# Fitting a helical minibinder to a Streptomyces XRE family regulator

A methionine sits at the end of a proline-rich loop in our target, an XRE family transcriptional regulator from Streptomyces. Around it, helices and loops offer a mix of hydrophobic and charged side chains to a 74-residue, four-helix minibinder. Every structure and binding effect here comes from calculation, and none from measurement.

Target sequence: MKNKISDTAAFAAWAKEQITRQGYDVSGLRSGGRSRFAEDSGISAASVGRLINSGDVKDIKILTLFAEATRNPLGEVLVRAGILEESELRAVQNPPPTPHPMTPDEAADALGIDDDLDRELFRNTVDTLRRRRRRSGGQAAQN

Starting binder: MELDETVKDALAAFFVNPKDEAVLNALQKLIDSKDPDIKKIGKVLLASAAKGLPPEEAIEQVKELLEKIKEENS

The predicted pose of the binder on its target:
Amino acid sequence: MKNKISDTAAFAAWAKEQITRQGYDVSGLRSGGRSRFAEDSGISAASVGRLINSGDVKDIKILTLFAEATRNPLGEVLVRAGILEESELRAVQNPPPTPHPMTPDEAADALGIDDDLDRELFRNTVDTLRRRRRRSGGQAAQN
Amino acid sequence: MELDETVKDALAAFFVNPKDEAVLNALQKLIDSKDPDIKKIGKVLLASAAKGLPPEEAIEQVKELLEKIKEENS
Repeated sequence: MKNKISDTAAFAAWAKEQITRQGYDVSGLRSGGRSRFAEDSGISAASVGRLINSGDVKDIKILTLFAEATRNPLGEVLVRAGILEESELRAVQNPPPTPHPMTPDEAADALGIDDDLDRELFRNTVDTLRRRRRRSGGQAAQN
Repeated sequence: MELDETVKDALAAFFVNPKDEAVLNALQKLIDSKDPDIKKIGKVLLASAAKGLPPEEAIEQVKELLEKIKEENS
């Protein structure tokens, strides 16, 4: 198997370059750029250090925040971090938007969730998460 | 294939909002799974989220994957 890039060192170098391109001086601890990037991105300063020095970061939330802060496509960040292979990202197509919204029961059917209890749990989980999304803290009483 | 509770929770969360923090935590668990089939499900969902697929299309991608896994395990 070809080593595409040493798994973490190449990612660290690339990540440091991306942060620098956004205007942060991360050349050393005295520059203060790590702390400013951490504050602006929501990534802890320790995690920023891991990104740019070792590159051994597999935390999807951290990688999502990094992609947003550096204005990179999340897919590219995930491939460079070693979470996805480029072929795995490419295999997922970008079909046109569907005109048919899917109900929770239709989703359960597509996923093979056929047992009555499992389907009820799936439906209830969807309902609960939808309440959380409305910024009610996920426990809004709607009864 | 019988999906465990963690996978079903991740799929329900993904259906609602693919980029919610709860979804990212659930996807992390799938990616970290020792079961290669569960790991594959996680990778398809994560790739779908990264490409901005609507949840309905991402579920169709998972359905296709589950059918292939069922054929391989038959």

At the start, binder helices 1 and 4 meet the region around that methionine, the target's M102, and nearby L111. Helix 2 lies by the target's I60 and K61, and helix 3 covers its L74 to V92 stretch. Each trial is compared with the incumbent, the best design so far. Substitutions always refer to the binder.

## Trial 1: L3M

The binder's L3, in the opening loop, grazes the target's L111. What does a more flexible methionine do here?

Prediction: Computed binding is about the same, and the starting design stays. M3 brushes the target's L111 and I113, probably too lightly to matter.

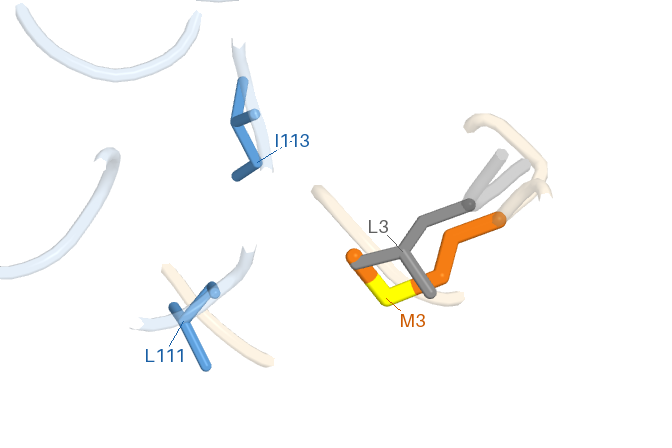
L3M beside target L111 and I113, with the old side chain in gray, the new one in orange and target residues in blue. In every panel, a dashed line is a polar contact in that particular model; the text goes by what most predictions agree on, which may be fewer bonds.

## Trial 2: L27I

On binder helix 2, L27 makes only glancing contact with the target's I60. Does moving the side chain's branch point matter?

Prediction: The modelled interaction gets stronger, and L27I is carried forward. I27 itself still only skims I60. Elsewhere, binder L24 now rests against I60 and binder E56 hydrogen-bonds to the target's M102 backbone, while binder V16 loses its backbone hydrogen bond to target R133. The benefit may be indirect, through how the helices settle.

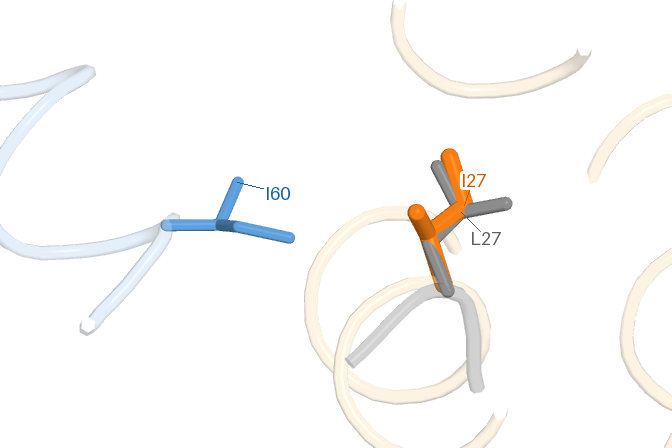
L27I next to target I60.

## Trial 3: F15Y+I27Y

F15, on binder helix 1, nestles among the target's M102, T103, P104, A107 and V126, while I27 lies at the edge of target I60. How do tyrosines fare at both positions?

Prediction: The pair comes out behind. Y15 keeps the ring's contacts and hydrogen-bonds to the M102 and T103 backbone, but Y27 gains nothing. Binder L46 leaves target L84, and binder E56 loses its hold on target P101 and M102. This trial alone cannot say which tyrosine is responsible.

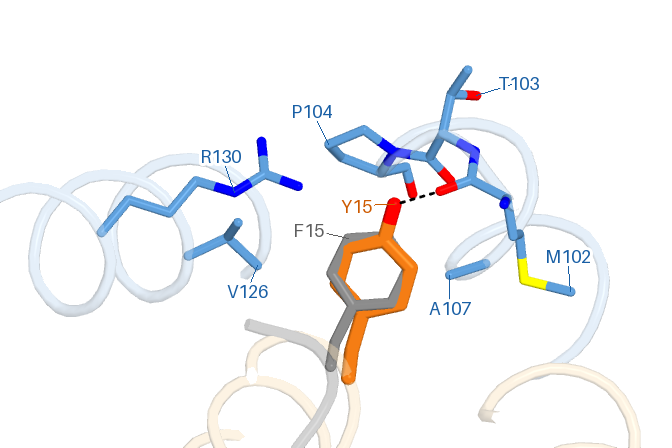
F15Y among target M102, T103, P104, A107, V126 and R130.

## Trial 4: L11V+K51E

Binder L11, on helix 1, leans on the target's L111. K51, on helix 3, lies against target L89 and V92, hydrogen-bonding to their backbone and to N94. What follows from shortening one and reversing the other's charge?

Prediction: Computed binding goes up, and both substitutions join the incumbent. V11 still reaches L111, now accompanied by binder L3. E51 gives up the hydrogen bonds but lies along L89, V92 and Q93. With some other contacts also lost, the gain has no clear explanation, and neither substitution can claim it alone.

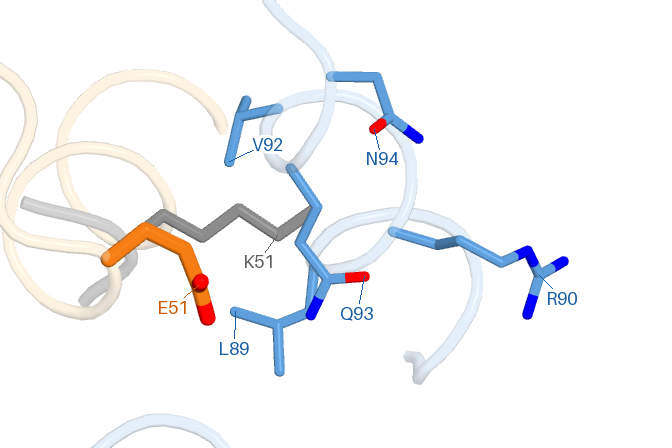
K51E beside target L89, R90, V92, Q93 and N94.

## Trial 5: I27W

The binder's I27 only skims target I60. What happens with tryptophan, the largest side chain?

Prediction: The modelled interaction gets much weaker, so I27 stays. W27 makes no more of I60, and helix 1 contacts shuffle: binder F15 loses target M102, and binder V16 trades target V126 for R133. Taken with the tyrosine result, this suggests that a large ring here disturbs the binder's seating.

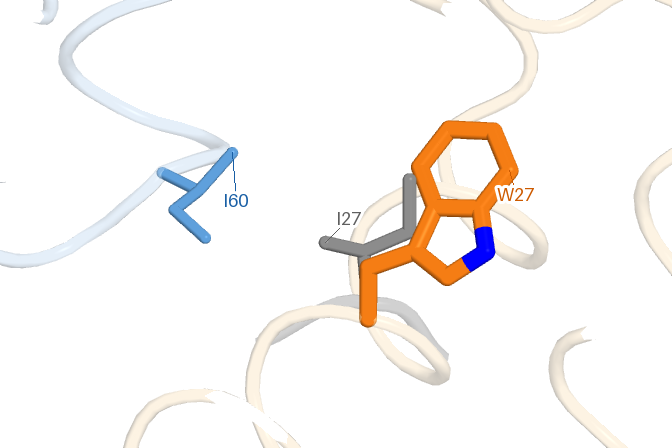
I27W next to target I60.

## Trial 6: E2R+F15Y

Binder E2, in the opening loop, has no lasting target contact, and F15 fills the pocket by target M102. What do a positive charge and a ring hydroxyl bring?

Prediction: The calculation has no real preference, and the incumbent holds. R2 forms a salt bridge with target D118, while Y15 hydrogen-bonds to the M102 backbone and to R130. These polar contacts may only repay the cost of displacing water.

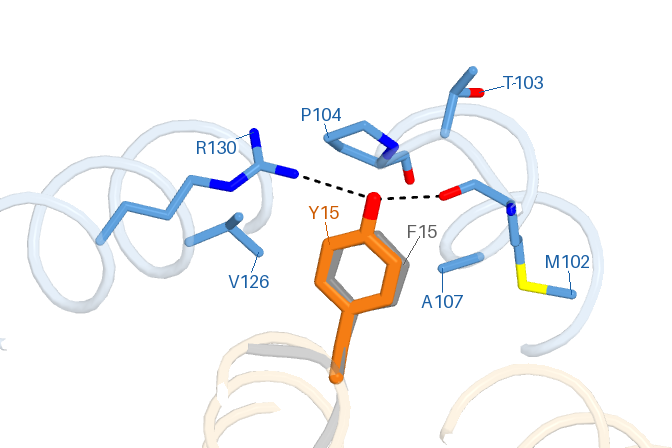
F15Y with target M102, T103, P104, A107, V126 and R130.

## Trial 7: D20W

D20, in the loop between binder helices 1 and 2, has no regular partner on the target. How does a tryptophan do there?

Prediction: It is computed to be unfavorable and is dropped. W20 does reach the target's L129, R132 and R133, though binder L3 loses target L111. The contacts do not readily explain the decline. Possibly the aspartate suits the loop, or the nearby arginines, better.

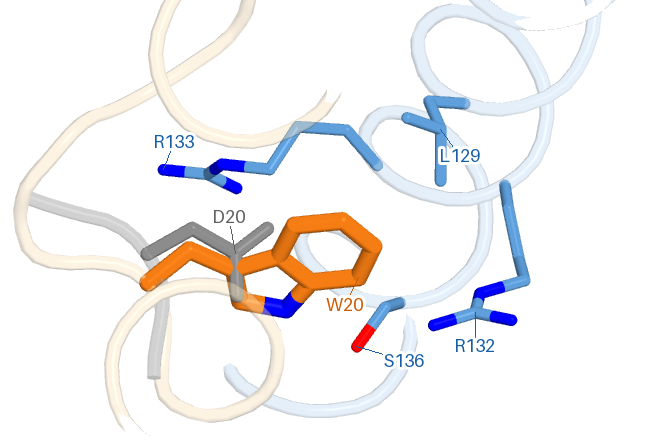
D20W near target L129, R132, R133 and S136.

## Trial 8: E21D

E21, on binder helix 2, lies against the target's K61 and forms a salt bridge with it. Does the length of the acid matter?

Prediction: Computed binding hardly moves, and E21 stays for now. The shorter D21 makes only faint contact with K61, which suggests that this salt bridge contributes little.

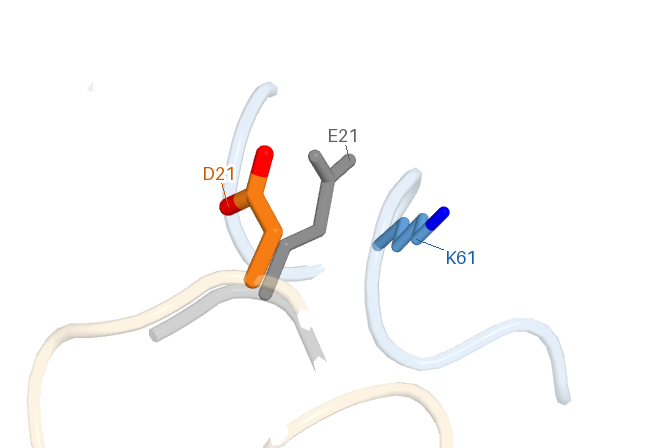
E21D beside target K61.

## Trial 9: L3K+Q28N

Binder L3 now rests on target L111. Q28, on helix 2, touches target I60 and hydrogen-bonds to the backbone of K58 and I60. What is the effect of a charge at the first and a shorter amide at the second?

Prediction: The pair is strongly disfavored by the calculation and discarded. K3 finds no steady partner, and N28 keeps the I60 contact without the hydrogen bonds. Asparagine is plausibly too short to reach that backbone, although the lysine may share the blame.

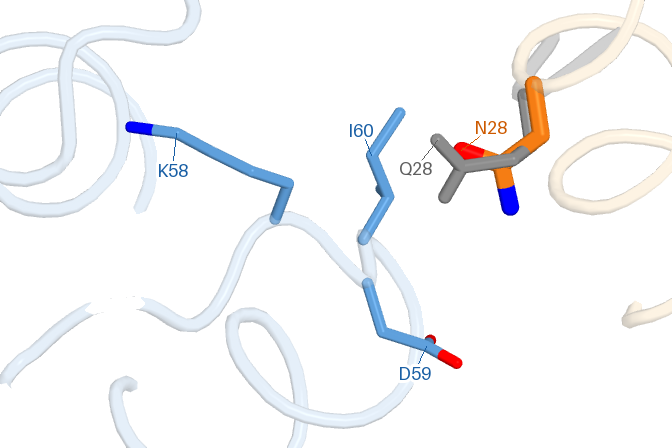
Q28N by target K58, D59 and I60.

## Trial 10: V23L

V23, on binder helix 2, makes no consistent contact with the target. Does a leucine change anything?

Prediction: The result is a tie, so V23 remains. L23 does not engage the target either. Around target L111, binder I59 and V62 take over from L3 and L66, apparently an even trade.

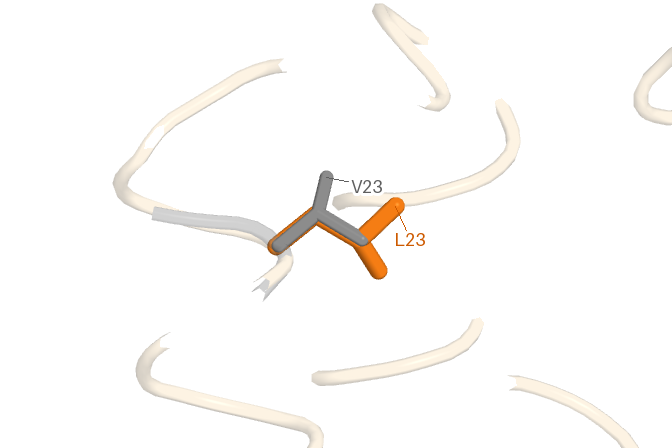
V23L, with no target residue close enough to be drawn.

## Trial 11: K8I+D9K+E21D+E60M

On binder helix 1, K8 touches target I113 and D9 grazes target T125. E21 pairs with target K61, and E60, on helix 4, has no stable contact. How do these substitutions work together?

Prediction: They come out ahead, and all enter the incumbent. I8 lies against the target's D118, L121 and F122, and M60 meets M102. K9 only brushes L121 and T125, while D21 makes the K61 salt bridge. Binder E5 and V11 also pick up target L121 and F122, respectively. Added hydrophobic burial is a likely reason, since E21D alone was neutral, but the other substitutions are not tested separately.

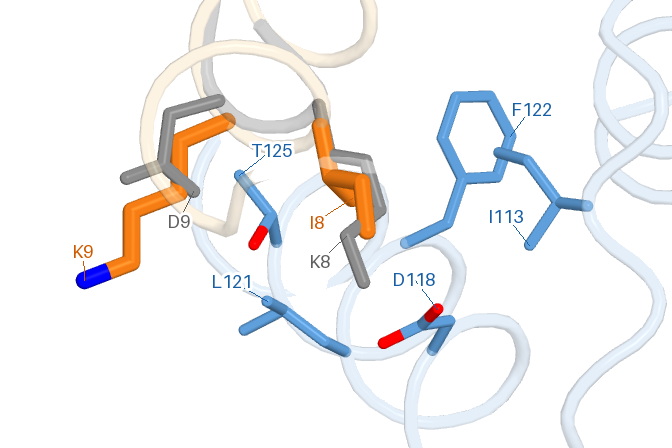
K8I and D9K with target I113, D118, L121, F122 and T125.

## Trial 12: E2R+F15Y

In this incumbent, binder E2 skims target D118, and F15 occupies its usual pocket by target M102. How does this pair behave in the new setting?

Prediction: The modelled interaction is essentially unchanged, and neither substitution is kept. R2 has no lasting contact this time. Y15 retains the ring's packing and hydrogen-bonds to the M102 backbone, with no evident benefit.

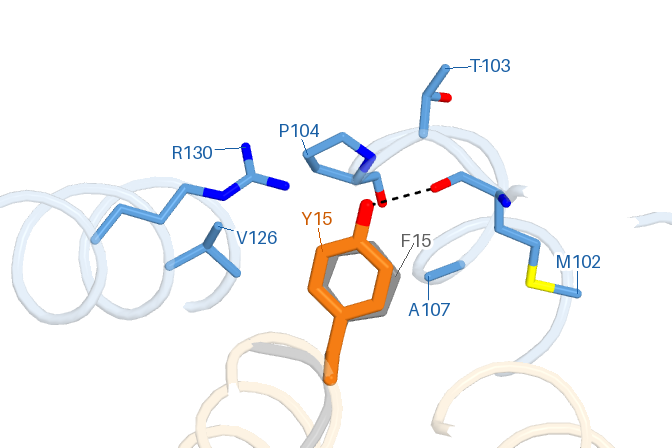
F15Y surrounded by target M102, T103, P104, A107, V126 and R130.

## Trial 13: F15R

The binder's F15 touches target M102, T103, P104, A107 and V126. What does the pocket make of a long, charged side chain?

Prediction: Computed binding goes down, and F15 stays. R15 hydrogen-bonds to the M102 backbone but lies against only T103 and P104. Its charge also comes close to the target's R130, so lost packing and repulsion probably both contribute.

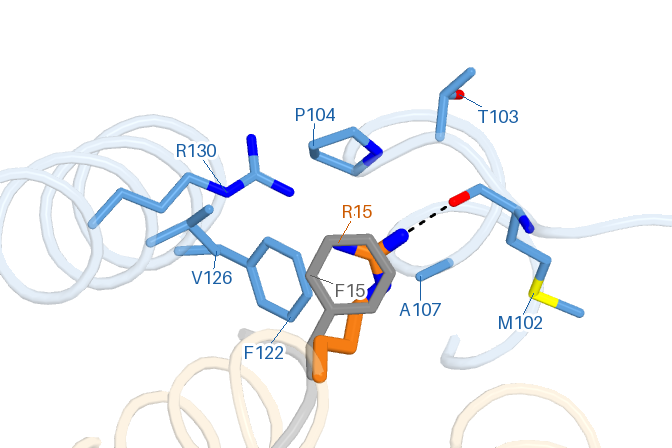
F15R with target M102, T103, P104, A107, F122, V126 and R130.

## Trial 14: F15Y

Binder F15 spans the pocket from target M102 to V126. What does tyrosine do on its own?

Prediction: It comes out level, leaving the incumbent in place. Y15 preserves the ring contacts and adds hydrogen bonds to the M102 backbone and R130. The ring seems to be what counts. This also points toward I27Y as the liability in trial 3, though the background differed.

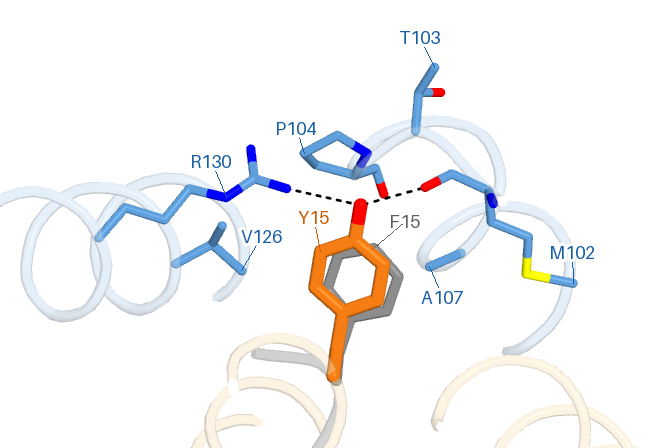
F15Y set against target M102, T103, P104, A107, V126 and R130.

## Trial 15: L24F+E51K+L53A+V62K

Binder L24, on helix 2, touches target K61 and T64. E51 lies along target L89, V92 and Q93, hydrogen-bonding to the last. L53, in the following loop, grazes V92, and V62, on helix 4, rests on target L111. What happens when all four change?

Prediction: The variant falls far behind and is set aside. F24 shifts to target I60 and T64, K51 regains backbone hydrogen bonds to L89 and V92, and A53 meets P95. K62 hardly reaches L111, and binder E56 loses its bond to the M102 backbone. A charge beside hydrophobic L111 is a plausible cost, but no single cause is isolated.

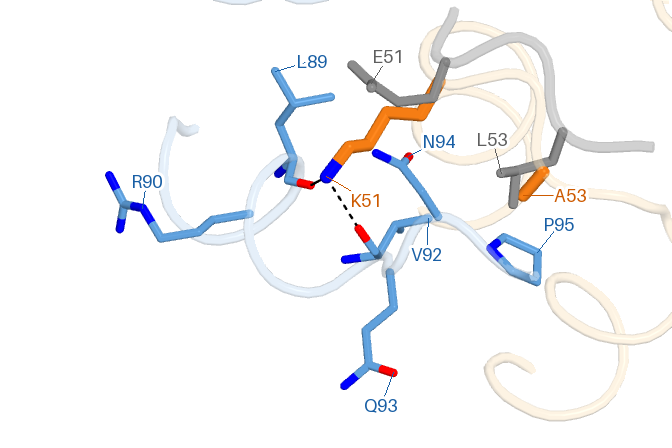
E51K and L53A near target L89, R90, V92, Q93, N94 and P95.

## Trial 16: F15S

The ring of binder F15 bridges target M102, T103, P104, A107 and V126. How does a small, polar serine compare?

Prediction: The modelled interaction gets weaker, so F15 is retained. S15 touches only P104, and binder E56 loses its hydrogen bond to the M102 backbone. Serine presumably leaves much of the pocket empty.

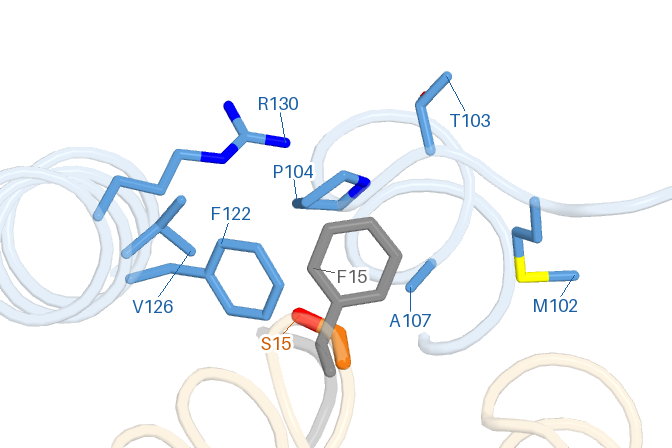
F15S among target M102, T103, P104, A107, F122, V126 and R130.

## Trial 17: L3A+F15D+L46R+E56Q

Binder L3 now touches target I113, and F15 sits in its pocket. L46, on helix 3, nestles against target I60, L78 and L84. E56, on helix 4, follows target H100, P101 and M102, bonding to the M102 backbone. What does this combination do?

Prediction: It is computed to be very unfavorable and is not kept. The binder cannot be placed on the target with confidence, so no new contacts can be read. Putting charges into hydrophobic sites at 15 and 46 is a reasonable suspect, though the effects cannot be separated.

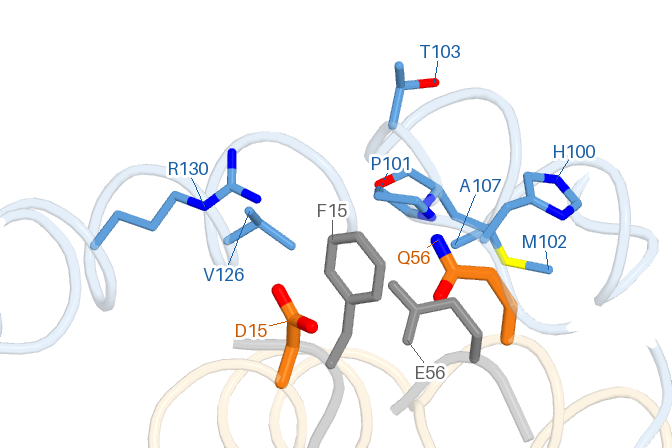
F15D and E56Q, with the variant laid onto the earlier design's pose, near target H100, P101, M102, T103, A107, V126 and R130.

## Trial 18: A22I

A22, on binder helix 2, is just within reach of target R132. Does a larger hydrophobic side chain make a difference?

Prediction: Computed binding stays about level, and A22 remains. I22 lies against the target's L129 and R132, and binder D20 gains a salt bridge to R132. Binder V11 loses target F122, which may offset those gains.

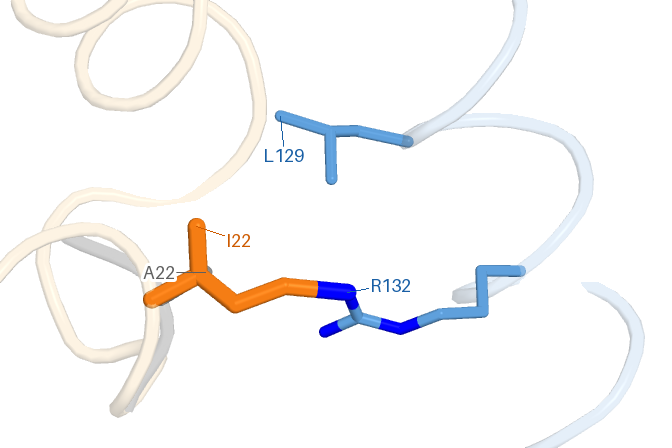
A22I beside target L129 and R132.

## Trial 19: F15Y+I31V

Binder F15 lies in the pocket by target M102, and I31, on helix 2, lightly touches target I60. How does tyrosine combine with a smaller valine?

Prediction: The calculation favors neither design, so the incumbent stands. Y15 again keeps the ring contacts and bonds to the M102 backbone. V31 skims target I60 and I83, while binder V11 loses target F122. Both substitutions appear conservative enough to be tolerated.

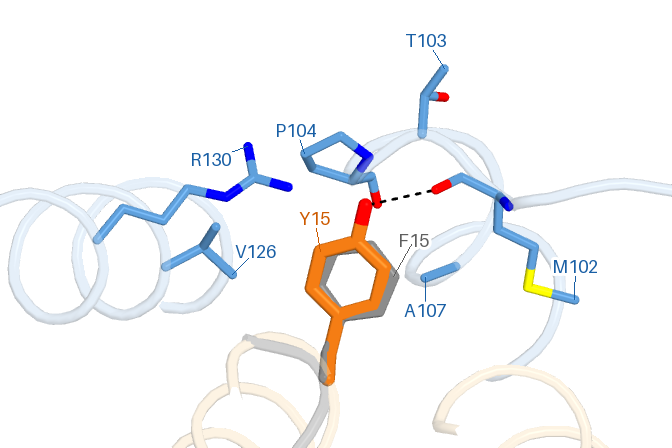
F15Y alongside target M102, T103, P104, A107, V126 and R130.

## The final design

The overall best is the design from trial 11, carrying K8I+D9K+L11V+E21D+L27I+K51E+E60M. It comes out far ahead of the start in the prediction, with a confidently modelled interface.

Final binder: MELDETVIKAVAAFFVNPKDDAVLNAIQKLIDSKDPDIKKIGKVLLASAAEGLPPEEAIMQVKELLEKIKEENS

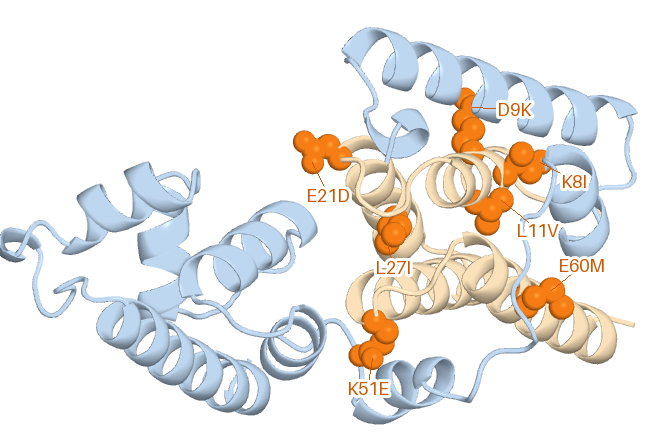
The whole final complex, with the target in pale blue, the binder in pale orange and side chains that differ from the start as orange spheres.

## What this target wants

The predictions favor an aromatic ring, phenylalanine or tyrosine, at binder position 15, in the pocket between target M102 and V126. Arginine and serine both lower computed binding there.

The best model surrounds that ring with hydrophobic contacts. Binder I8, V11, A12 and V16 cover the target helix bearing F122 and V126. Binder V11, I59 and V62 meet target L111, and M60 meets M102. On helix 3, binder L46, A47 and A50 cover the target's I60, L74, L78, L84, L89 and V92. Among polar residues, binder Q28 and E56 reach the target's backbone, E51 bonds to target Q93, and D21 and K43 pair with target K61 and E88. Support for these comes from the modelled contacts and combined substitutions, so their individual worth is less certain.

At binder position 27 the calculation favors isoleucine and disfavors large rings, and it also disfavors tryptophan at 20. Charges at 3, 46 or 62 and a shorter amide at 28 appear only in combinations that fare much worse, so they call for caution. Extra hydrogen bonds or salt bridges at the rim bring no predicted gain by themselves.